# Minibinder variants against a Desulfovibrionaceae pentapeptide repeat protein

The target was a pentapeptide repeat-containing protein from Desulfovibrionaceae.

Target sequence: MMQINNYKSYENIQFQSLDLADQTLAEVCFYRCTFKVSSFQYTELVDCEFQECAFMGCNLSLAVFANSKVIDTEFRDSKLLGINWGNLGPVIVARFTNCLMDRCAFCCQNLLKVKFSSCSFREAAFSDCKLARVKFDDCDFAGCQFHRTDLSYADFTLSRNYFMNAETNKLKKAKFSLPEAVSLLANLGIELK

Starting binder sequence: NSYGPSEEELKLIDEIVSFAIEKIGDPDKTEDVLWNIHLYYFGDKHLGNFFNEAFRRFMRRKE

Computed backbone of the complex, before any changes:
């Protein structure tokens, strides 16, 4: 089993079955690394960088990214419950496919270079984010909140359970499908039964 | 610089979590309350991190 040491850089390495749960990684840089079937549950990532990396079948639930960067990195088939992505700074470049992102938080971020496909965002939150023209392909937004977020031209036609207040979010030409879009009428103070 | 809550703040966080568990009782309701407090503050980097840690510590205690 390969071990990860603090204050190190790793390049072109494939890690499998790592158990980093509850551990702290400090000042570790990963370039073109792959993490398979590995646990980062409750892991604290402090001053770490992930460039051109891939997480496949990983559990990062309740991990903390403190002053850390994620660039050109892919998360597939992974559990990402309860991550505060706002700690990664104003710009994220990533792709998420088939991920559980329930209760993730995104704040004050440019997400224009982020792609989401087949993700769960139950009870997640986006606040003060740039998501114009984003396509949420096959995503579940039950209980997800959007505040002061630019969703202009965003495409929700393949997604479900979304709700966003048009008075606080930018929805110019955002695309929705029926009957799911009926949920948006709740902003009028009416009851839909 | 410091990353995350200080040791004194961590002690306060543990007290907040314990208080919420005691007063609310129901684990699912307690989870929702702590999550919503975090959402209220996540735009503030310091307080957002503070209440995120409270939520994480509750989730660890929940199971």
């Amino acid at each position: 089993m390969m071990q990860i040491n603090n204050y190190k850089s790793y390049e072109n390495i494939q890690f499998q079955s790592l158990d980093l749960a509850d551990q702290t990684l400090a000042e570790v840089c990963f370039y073109r690394c792959t993490f398979k079937v590995s646990s980062f549950q409750y892991t604290e990532l402090v001053d770490c960088e992930f460039q051109e990396c891939a997480f496949m079948g990983c559990n990062l639930s309740l991990a903390v990214f403190a002053n850390s960067k994620v660039i050109d990195t892919e998360f597939r088939d992974s559990k990402l419950l309860g991550i505060n992505w706002g700690n990664l700074g104003p710009v994220i470049v990533a792709r998420f496919t088939n991920c559980l992102m329930d209760r993730c938080a995104f704040c004050c971020q440019n997400l224009l270079k982020v792609k989401f496909s087949s993700c769960s965002f139950r009870e997640a939150a986006f606040s003060d984010c740039k998501l114009a023209r984003v396509k949420f392909d096959d995503c579940d937004f039950a209980g997800c909140q959007f505040h002061r977020t630019d969703l202009s031209y965003a495409d929700f036609t393949l997604s479900r359970n979304y709700f966003m207040n048009a008075e606080t979010n930018k929805l110019k030409k955002a695309k929705f499908s029926l009957p799911e879009a009926v949920s948006l009428l709740a902003n009028l103070g009416i009851e839909l039964k | 610089n410091s990353y995350g809550p200080s040791e004194e703040e961590l002690k306060l966080i543990d007290e907040i979590v314990s208080f919420a568990i005691e007063k609310i009782g129901d684990p699912d309701k307690t989870e929702d309350v702590l999550w919503n407090i975090h959402l209220y503050y996540f735009g503030d980097k310091h307080l957002g991190n503070f209440f995120n840690e409270a939520f994480r510590r509750f989730m660890r205690r929940k199971e």

Every structure and effect on binding described here is a prediction model's estimate, presumably a sensible one, and none was measured.

## Helix 3 and the contacts around target R103

Design 1 introduced R60S into the starting binder, which served as the first baseline. R60, near the end of helix 3, formed a salt bridge with target D22, lay against target Y42 and hydrogen bonded to that tyrosine through its own backbone. The substitution was expected to reduce affinity. The model could not place the variant with confidence, so the contacts of S60 were unknown. Serine is short and uncharged, and probably could neither reach the aspartate nor cover the ring.

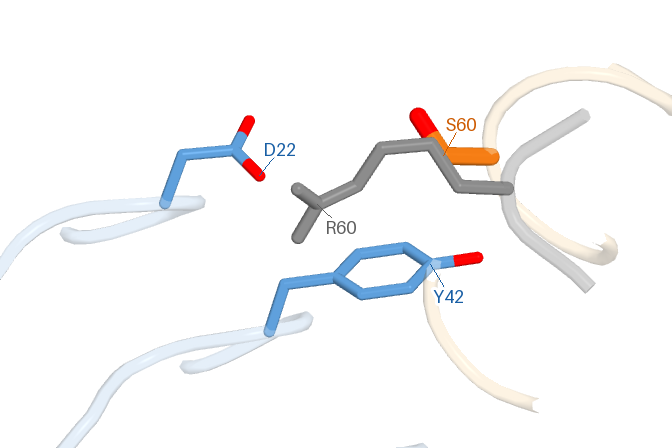
R60S beside target D22 and Y42, with the old side chain in gray, the new one in orange and target residues in blue. These views use one predicted model apiece and draw its polar contacts as dashes; the text follows the consensus of the predictions, so the two can differ.

Design 2 combined Y3F and F55M. Y3, in the binder's N-terminal loop, rested on target V46 and A66, while F55 in helix 3 leaned on target L62. Predicted affinity was essentially unchanged, and the baseline was kept. F3 retained the contact with target A66, and M55 only grazed target R103. Neither the hydroxyl at position 3 nor the ring at position 55 seemed essential in this background.

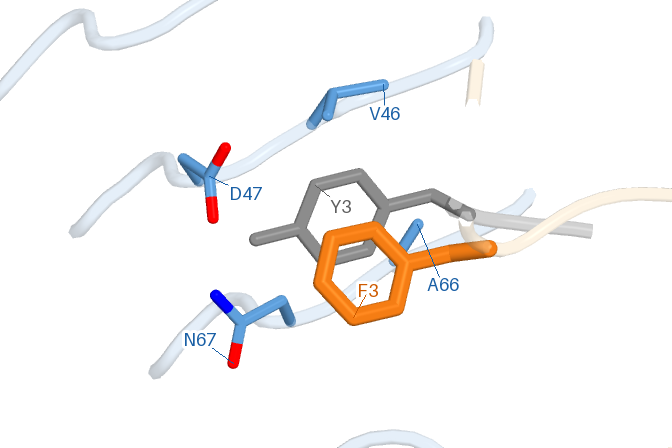
Y3F with target V46, D47, A66 and N67.

Design 3 made two substitutions in helix 2, E31R and N36S. E31 lay along target R103 and formed a salt bridge with it, whereas N36 had no consistent partner. By the model, this design was less likely to bind. No reliable arrangement of the complex emerged. Reversing a charge beside the target arginine would turn attraction into repulsion, which made E31R the likelier cause, although N36S could have contributed.

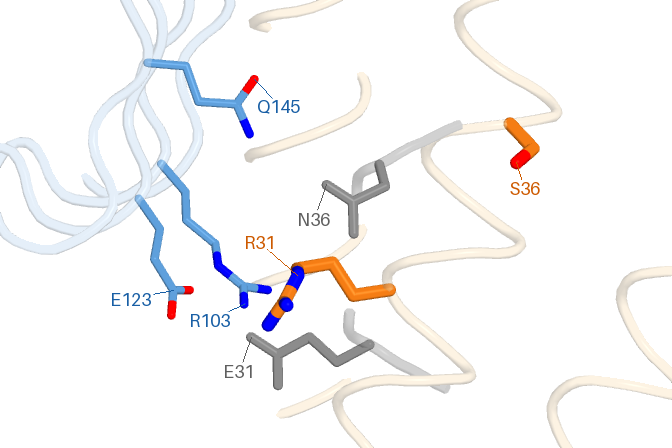
E31R and N36S, overlaid on the baseline pose, near target R103, E123 and Q145.

Design 4 carried D32Y and R60Y. D32, in helix 2, was salt-bridged to target R103 but also sat near the like charge of target E123. R60 engaged target D22 and Y42. The result was expected to be a weaker binder, and its position on the target was uncertain. Each tyrosine removed one side of a salt bridge, a cost that presumably outweighed any relief of repulsion from target E123.

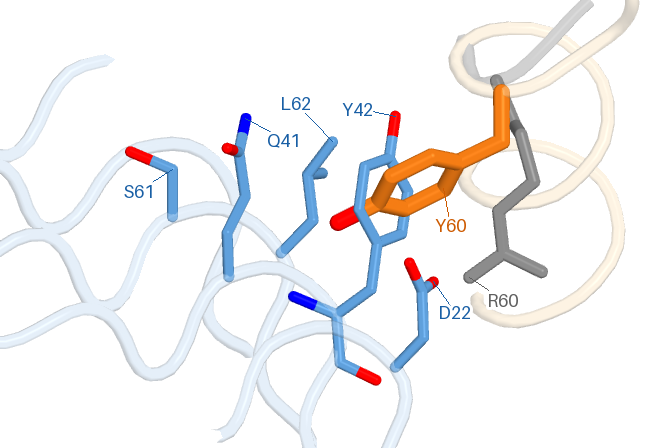
R60Y, overlaid on the baseline pose, with target D22, Q41, Y42 and L62.

Design 5 paired N52H with R60K, both in helix 3. N52 only brushed target V64 and G82, and R60 held its contacts with target D22 and Y42. Together the substitutions were expected to enhance affinity greatly, and this design became the baseline. H52 hydrogen bonded to the backbone of target G82 and settled against target N84. K60 preserved the salt bridge, backbone hydrogen bond and packing that arginine had made. The larger histidine may have spanned a gap that asparagine left open, but the gain could not be assigned to either substitution alone.

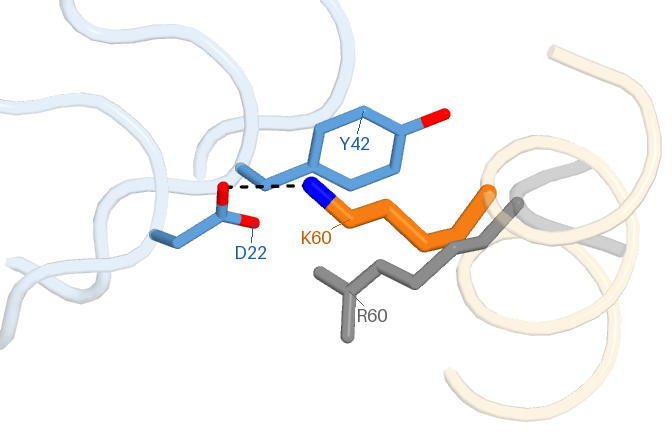
R60K with target D22 and Y42.

## The loop after helix 2 and its flanking helices

Design 6 tested F42E alone. Binder F42, in the loop between helices 2 and 3, covered the small side chains of target A105, C107, A125 and S127 on neighboring strands. The model found the design about as likely to bind as the baseline, and the substitution was not carried forward. E42 touched target C107 and hydrogen bonded to target S127. Elsewhere, binder W35 gained contact with target C104 and A105, and binder H38 with target N84. These additions may have offset the loss of the ring.

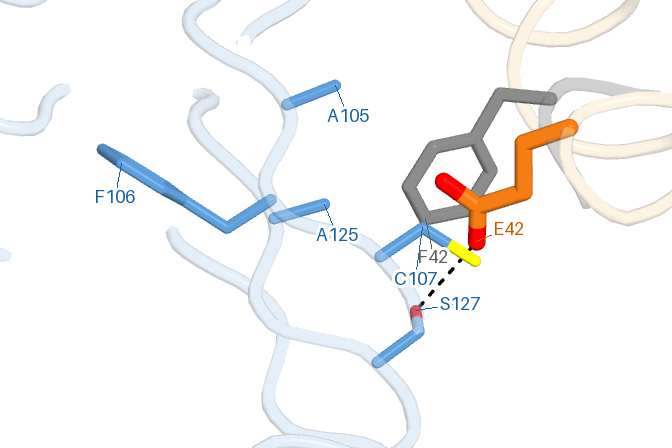
F42E against target A105, F106, C107, A125 and S127.

Design 7 combined F42E with W35E. Binder F42 lay on the strand patch just described, while W35 in helix 2 pressed against target R103 and hydrogen bonded to the backbone of target E123. This design was expected to be a much weaker binder. It yielded no trustworthy pose. Since F42E alone had been neutral, the loss pointed to W35E or to the two acids together. Glutamate lacks both the flat face that tryptophan offers an arginine and the ring NH that can donate a hydrogen bond.

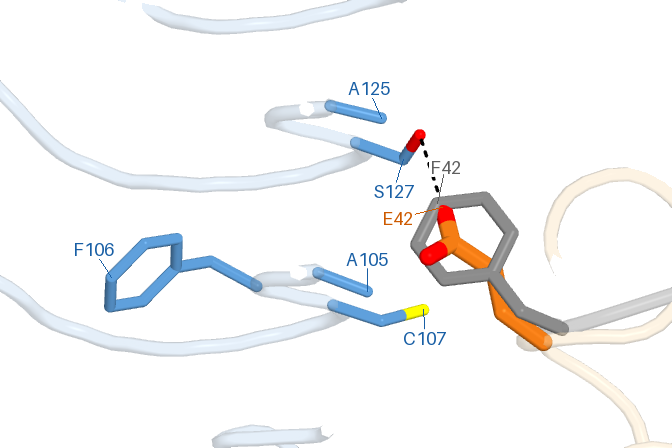
F42E and the surrounding target residues A105, F106, C107, A125 and S127.

Design 8 changed helix 3 with H52I and R56W. H52 contacted target G82 and N84. R56 hydrogen bonded to the backbones of target Y42 and L62, formed a salt bridge with target E44, and lay across target L62 and V64. The pair was expected to reduce affinity sharply, and the new contacts could not be read with confidence. Isoleucine has no side-chain hydrogen bonding group, and tryptophan cannot reproduce the charge or the several donors of arginine, so either substitution could have been responsible.

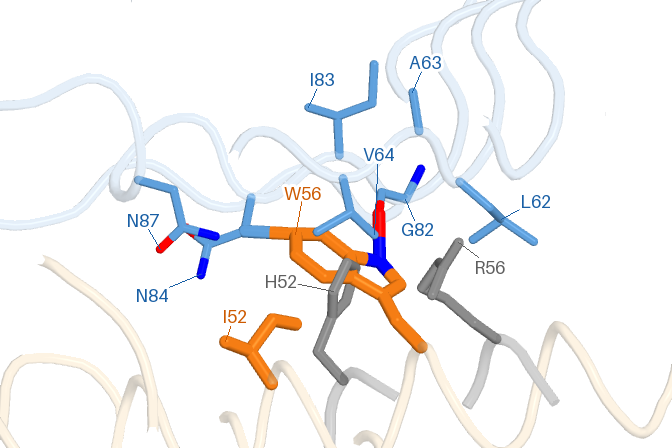
R56W and H52I near target L62, V64, G82, N84 and N87.

Design 9 brought in R56F and K60M. R56 was salt-bridged to target E44 and K60 to target D22, and both also contacted target Y42. Binding was far less likely by the model, which did not settle on a placement. Both new side chains could still offer nonpolar surface, but neither could pair with an acid. This suggested that hydrophobic contact alone was not enough for this stretch of helix 3.

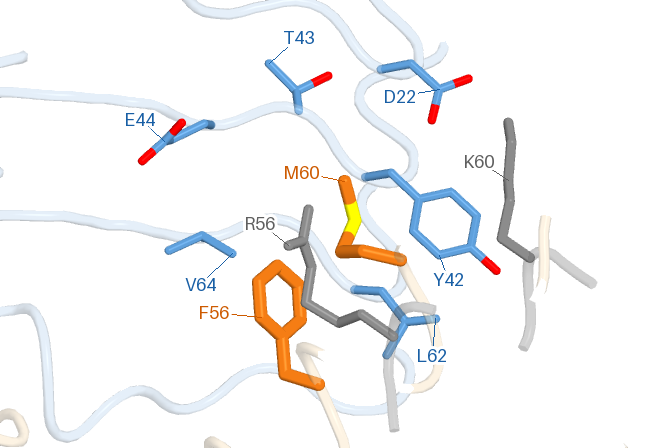
R56F and K60M with target D22, Y42, E44, L62 and V64.

Design 10 contained Y3Q and W35D. In the baseline, Y3 touched target A66, and W35 engaged target R103 and the backbone of target E123. A weaker binder was expected. Q3 made no lasting contact, while D35 stayed against target R103 and formed a salt bridge with it, without the backbone hydrogen bond. Binder F42 and F55 gained contacts with target F106 and R103, respectively, and binder D32 was no longer close to target E123. These changes apparently did not make up for removing the two aromatic residues, whose separate costs were unknown.

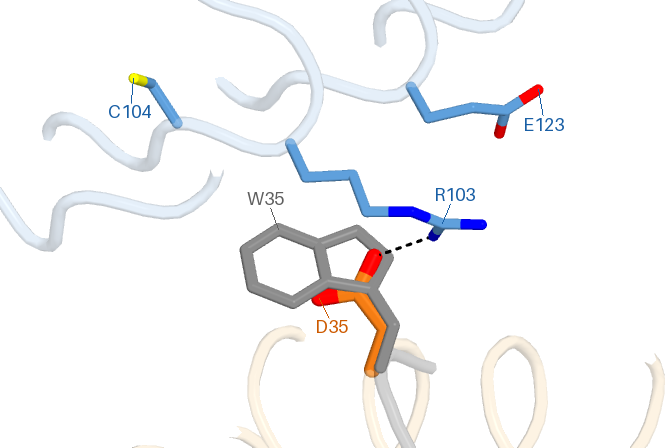
W35D with target R103, C104 and E123.

Design 11 applied H52Q and K60Y. H52 was hydrogen bonded to target G82 and rested on target N84, and K60 joined target D22 and Y42. The substitutions were expected to reduce affinity considerably. The modelled complex was too uncertain to interpret. Glutamine can hydrogen bond but may not have matched the shape of the histidine ring. Tyrosine removed the positive charge at position 60, as serine and methionine had in other unfavorable designs.

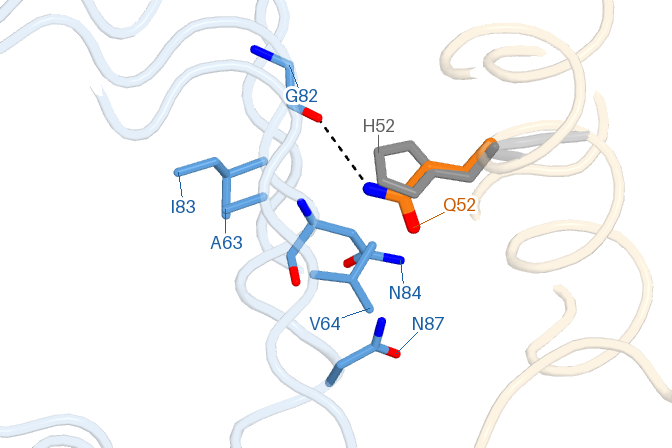
H52Q near target V64, G82, I83, N84 and N87.

## The N-terminal loop and the contacts across the target's strands

Design 12 made the single substitution S2A in the binder's N-terminal loop, where S2 had no persistent contact with the target. The model rated this design more likely to bind, and it became the baseline. A2 had no stable partner either, but its neighbors gained some. Binder N1 hydrogen bonded to target E44 and rested on target V46, and binder Y3 hydrogen bonded to target D47. The effect therefore looked indirect, perhaps because alanine favored a loop conformation that presented these residues to the target.

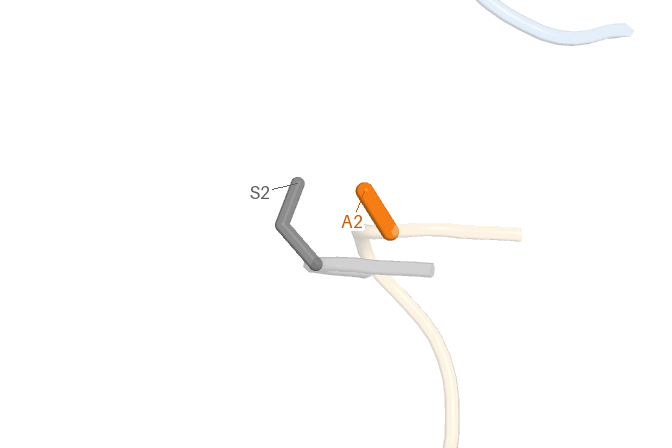
S2A, with no target residue near enough to be drawn.

Design 13 joined H38I with R56M. H38, in helix 2, made only glancing contact with target N84 and A105, whereas R56 held its network with target Y42, E44, L62 and V64. The design was expected to be a far weaker binder, and no dependable binding mode was found. Methionine resembles the aliphatic stem of arginine but lacks its charged, hydrogen bonding tip. Losing that tip was the more plausible explanation, though H38I was not tested separately.

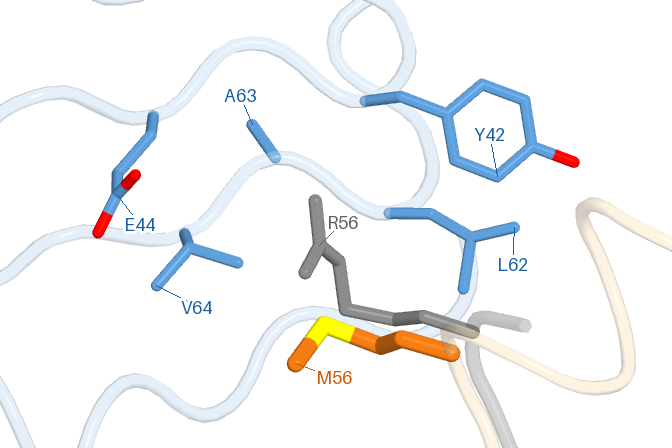
R56M among target Y42, E44, L62, A63 and V64.

Design 14 enlarged two side chains with F42W and M59F. Binder F42 covered target A105, C107, A125 and S127. M59, in helix 3, lay on target L62 and hydrogen bonded to target Y42 through its own backbone. By the model, binding became less likely. W42 added target F106 and F126 to the patch, and F59 touched target L62 and L81. However, the backbone hydrogen bond at position 59 disappeared, as did the bond from binder N1 to target E44. The extra bulk may have shifted the binder enough to disturb these polar contacts.

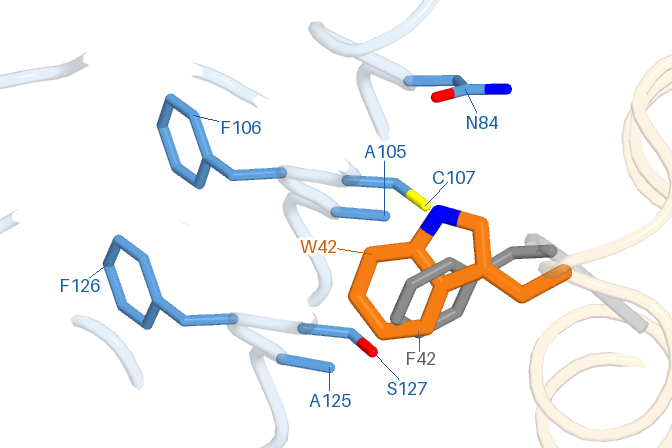
F42W over target A105, F106, C107, A125, F126 and S127.

Design 15 carried K45Q and R56L in helix 3. K45 only skimmed target N87, while R56 was tied to target E44 and the backbones of target Y42 and L62. A large reduction in affinity was expected. The model again gave no clear docking position. Leucine is too short and nonpolar to make arginine's bonds. Tryptophan, phenylalanine, methionine and leucine at position 56 had now fared alike, each with a different accompanying substitution, which strongly implicated the loss of R56.

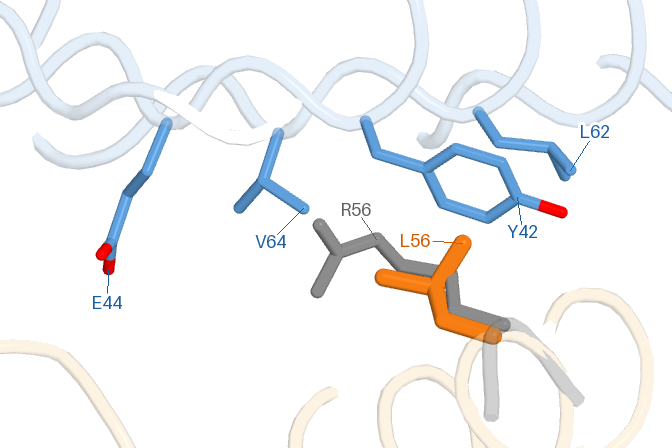
R56L with target Y42, E44, L62 and V64.

Design 16 tested F55Y, adding a hydroxyl to the helix 3 ring that rested on target L62. The model judged it much less likely to bind. Y55 kept that contact and hydrogen bonded to target R103. Binder F42 gained contact with target F106, while binder L39 lost its contact with target A125. These modest changes did not explain so large a drop. Since methionine had been tolerated here alongside Y3F, one possibility was that the site disfavored a polar group.

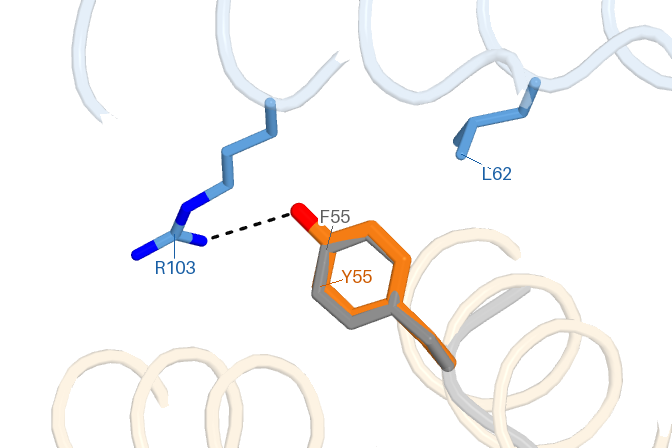
F55Y with target L62 and R103.

Design 17 combined F42L and N49V. Binder F42 spanned target A105, C107, A125 and S127, and N49 in helix 3 hydrogen bonded to target N84 and N87. This design was expected to be a stronger binder and became the baseline. L42 contacted only target A105 and C107, and V49 scarcely reached target N87, so the contacts did not account for the gain. A smaller loop residue might have let the binder seat more easily, or the asparagine's bonds might have done little to repay the cost of shedding water. Neither substitution was isolated.

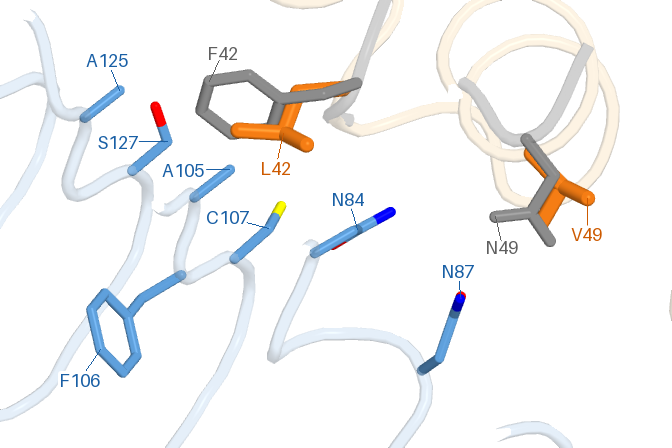
F42L and N49V near target N84, N87, A105, C107, A125 and S127.

Design 18 introduced N1Y and L39S. N1 hydrogen bonded to target E44 and touched target V46, and L39 in helix 2 sat against target A125. The pair was expected to reduce affinity and was not kept. Y1 found no steady partner, and S39 exchanged the nonpolar contact for a hydrogen bond to target Q145. Binder A2 gained packing and a backbone-to-backbone hydrogen bond with target N67, and binder W35 reached target A124, but binder Y3 left target A66. The new contacts were probably worth less than those they replaced, at one or both sites.

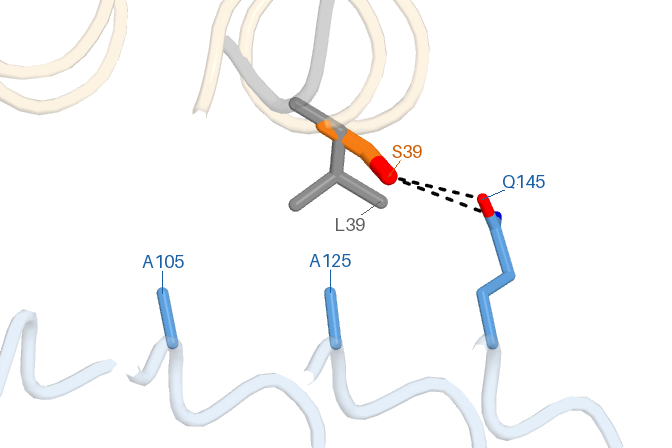
L39S with target A105, A125 and Q145.

## The whole interface

Design 17 was the best overall, carrying S2A, F42L, N49V, N52H and R60K. It was expected to be a much stronger binder than the starting sequence, and its interface was predicted with confidence.

Its sequence: NAYGPSEEELKLIDEIVSFAIEKIGDPDKTEDVLWNIHLYYLGDKHLGVFFHEAFRRFMKRKE

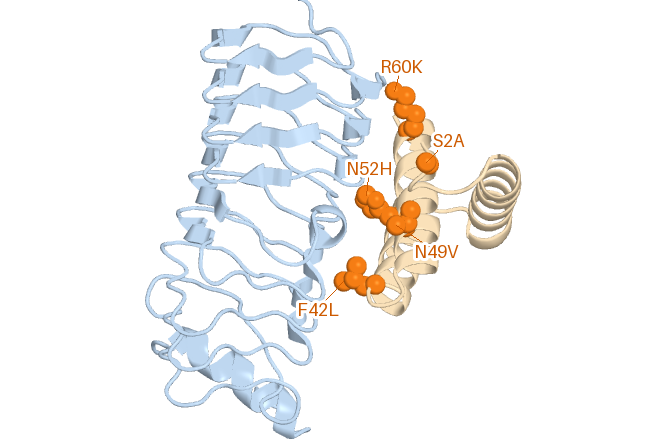
The whole final complex, with the target in pale blue, the binder in pale orange and the side chains that differ from the start as orange spheres.

The predictions favored a binder anchored by polar contacts along helix 3. The preferred residue at position 56 was arginine, able to pair with target E44 while bonding to the backbones of target Y42 and L62. Position 60 suited a long, positive side chain facing target D22 and Y42, and lysine there did best together with histidine at position 52, next to target G82 and N84. Nonpolar F55 and M59 covered target L62.

On helix 2, the model preferred designs that kept the acids E31 and D32 and the ring of W35 around target R103, with L39 on target A125. Binder position 42 did not need an aromatic ring, and leucine there was favored in combination with valine at position 49. Alanine at position 2 appeared to help binder N1 and Y3 reach target E44, V46 and D47.

The predictions argued against replacing binder R56 with a hydrophobic residue, removing the charge at position 60, placing a positive charge beside target R103, exchanging binder W35 for an acid, or adding a hydroxyl at position 55. Enlarging positions 42 and 59 together was also disfavored. Many of these preferences rested on paired substitutions, but overall the model favored preserving the charge pairs and backbone hydrogen bonds over simply adding contacts.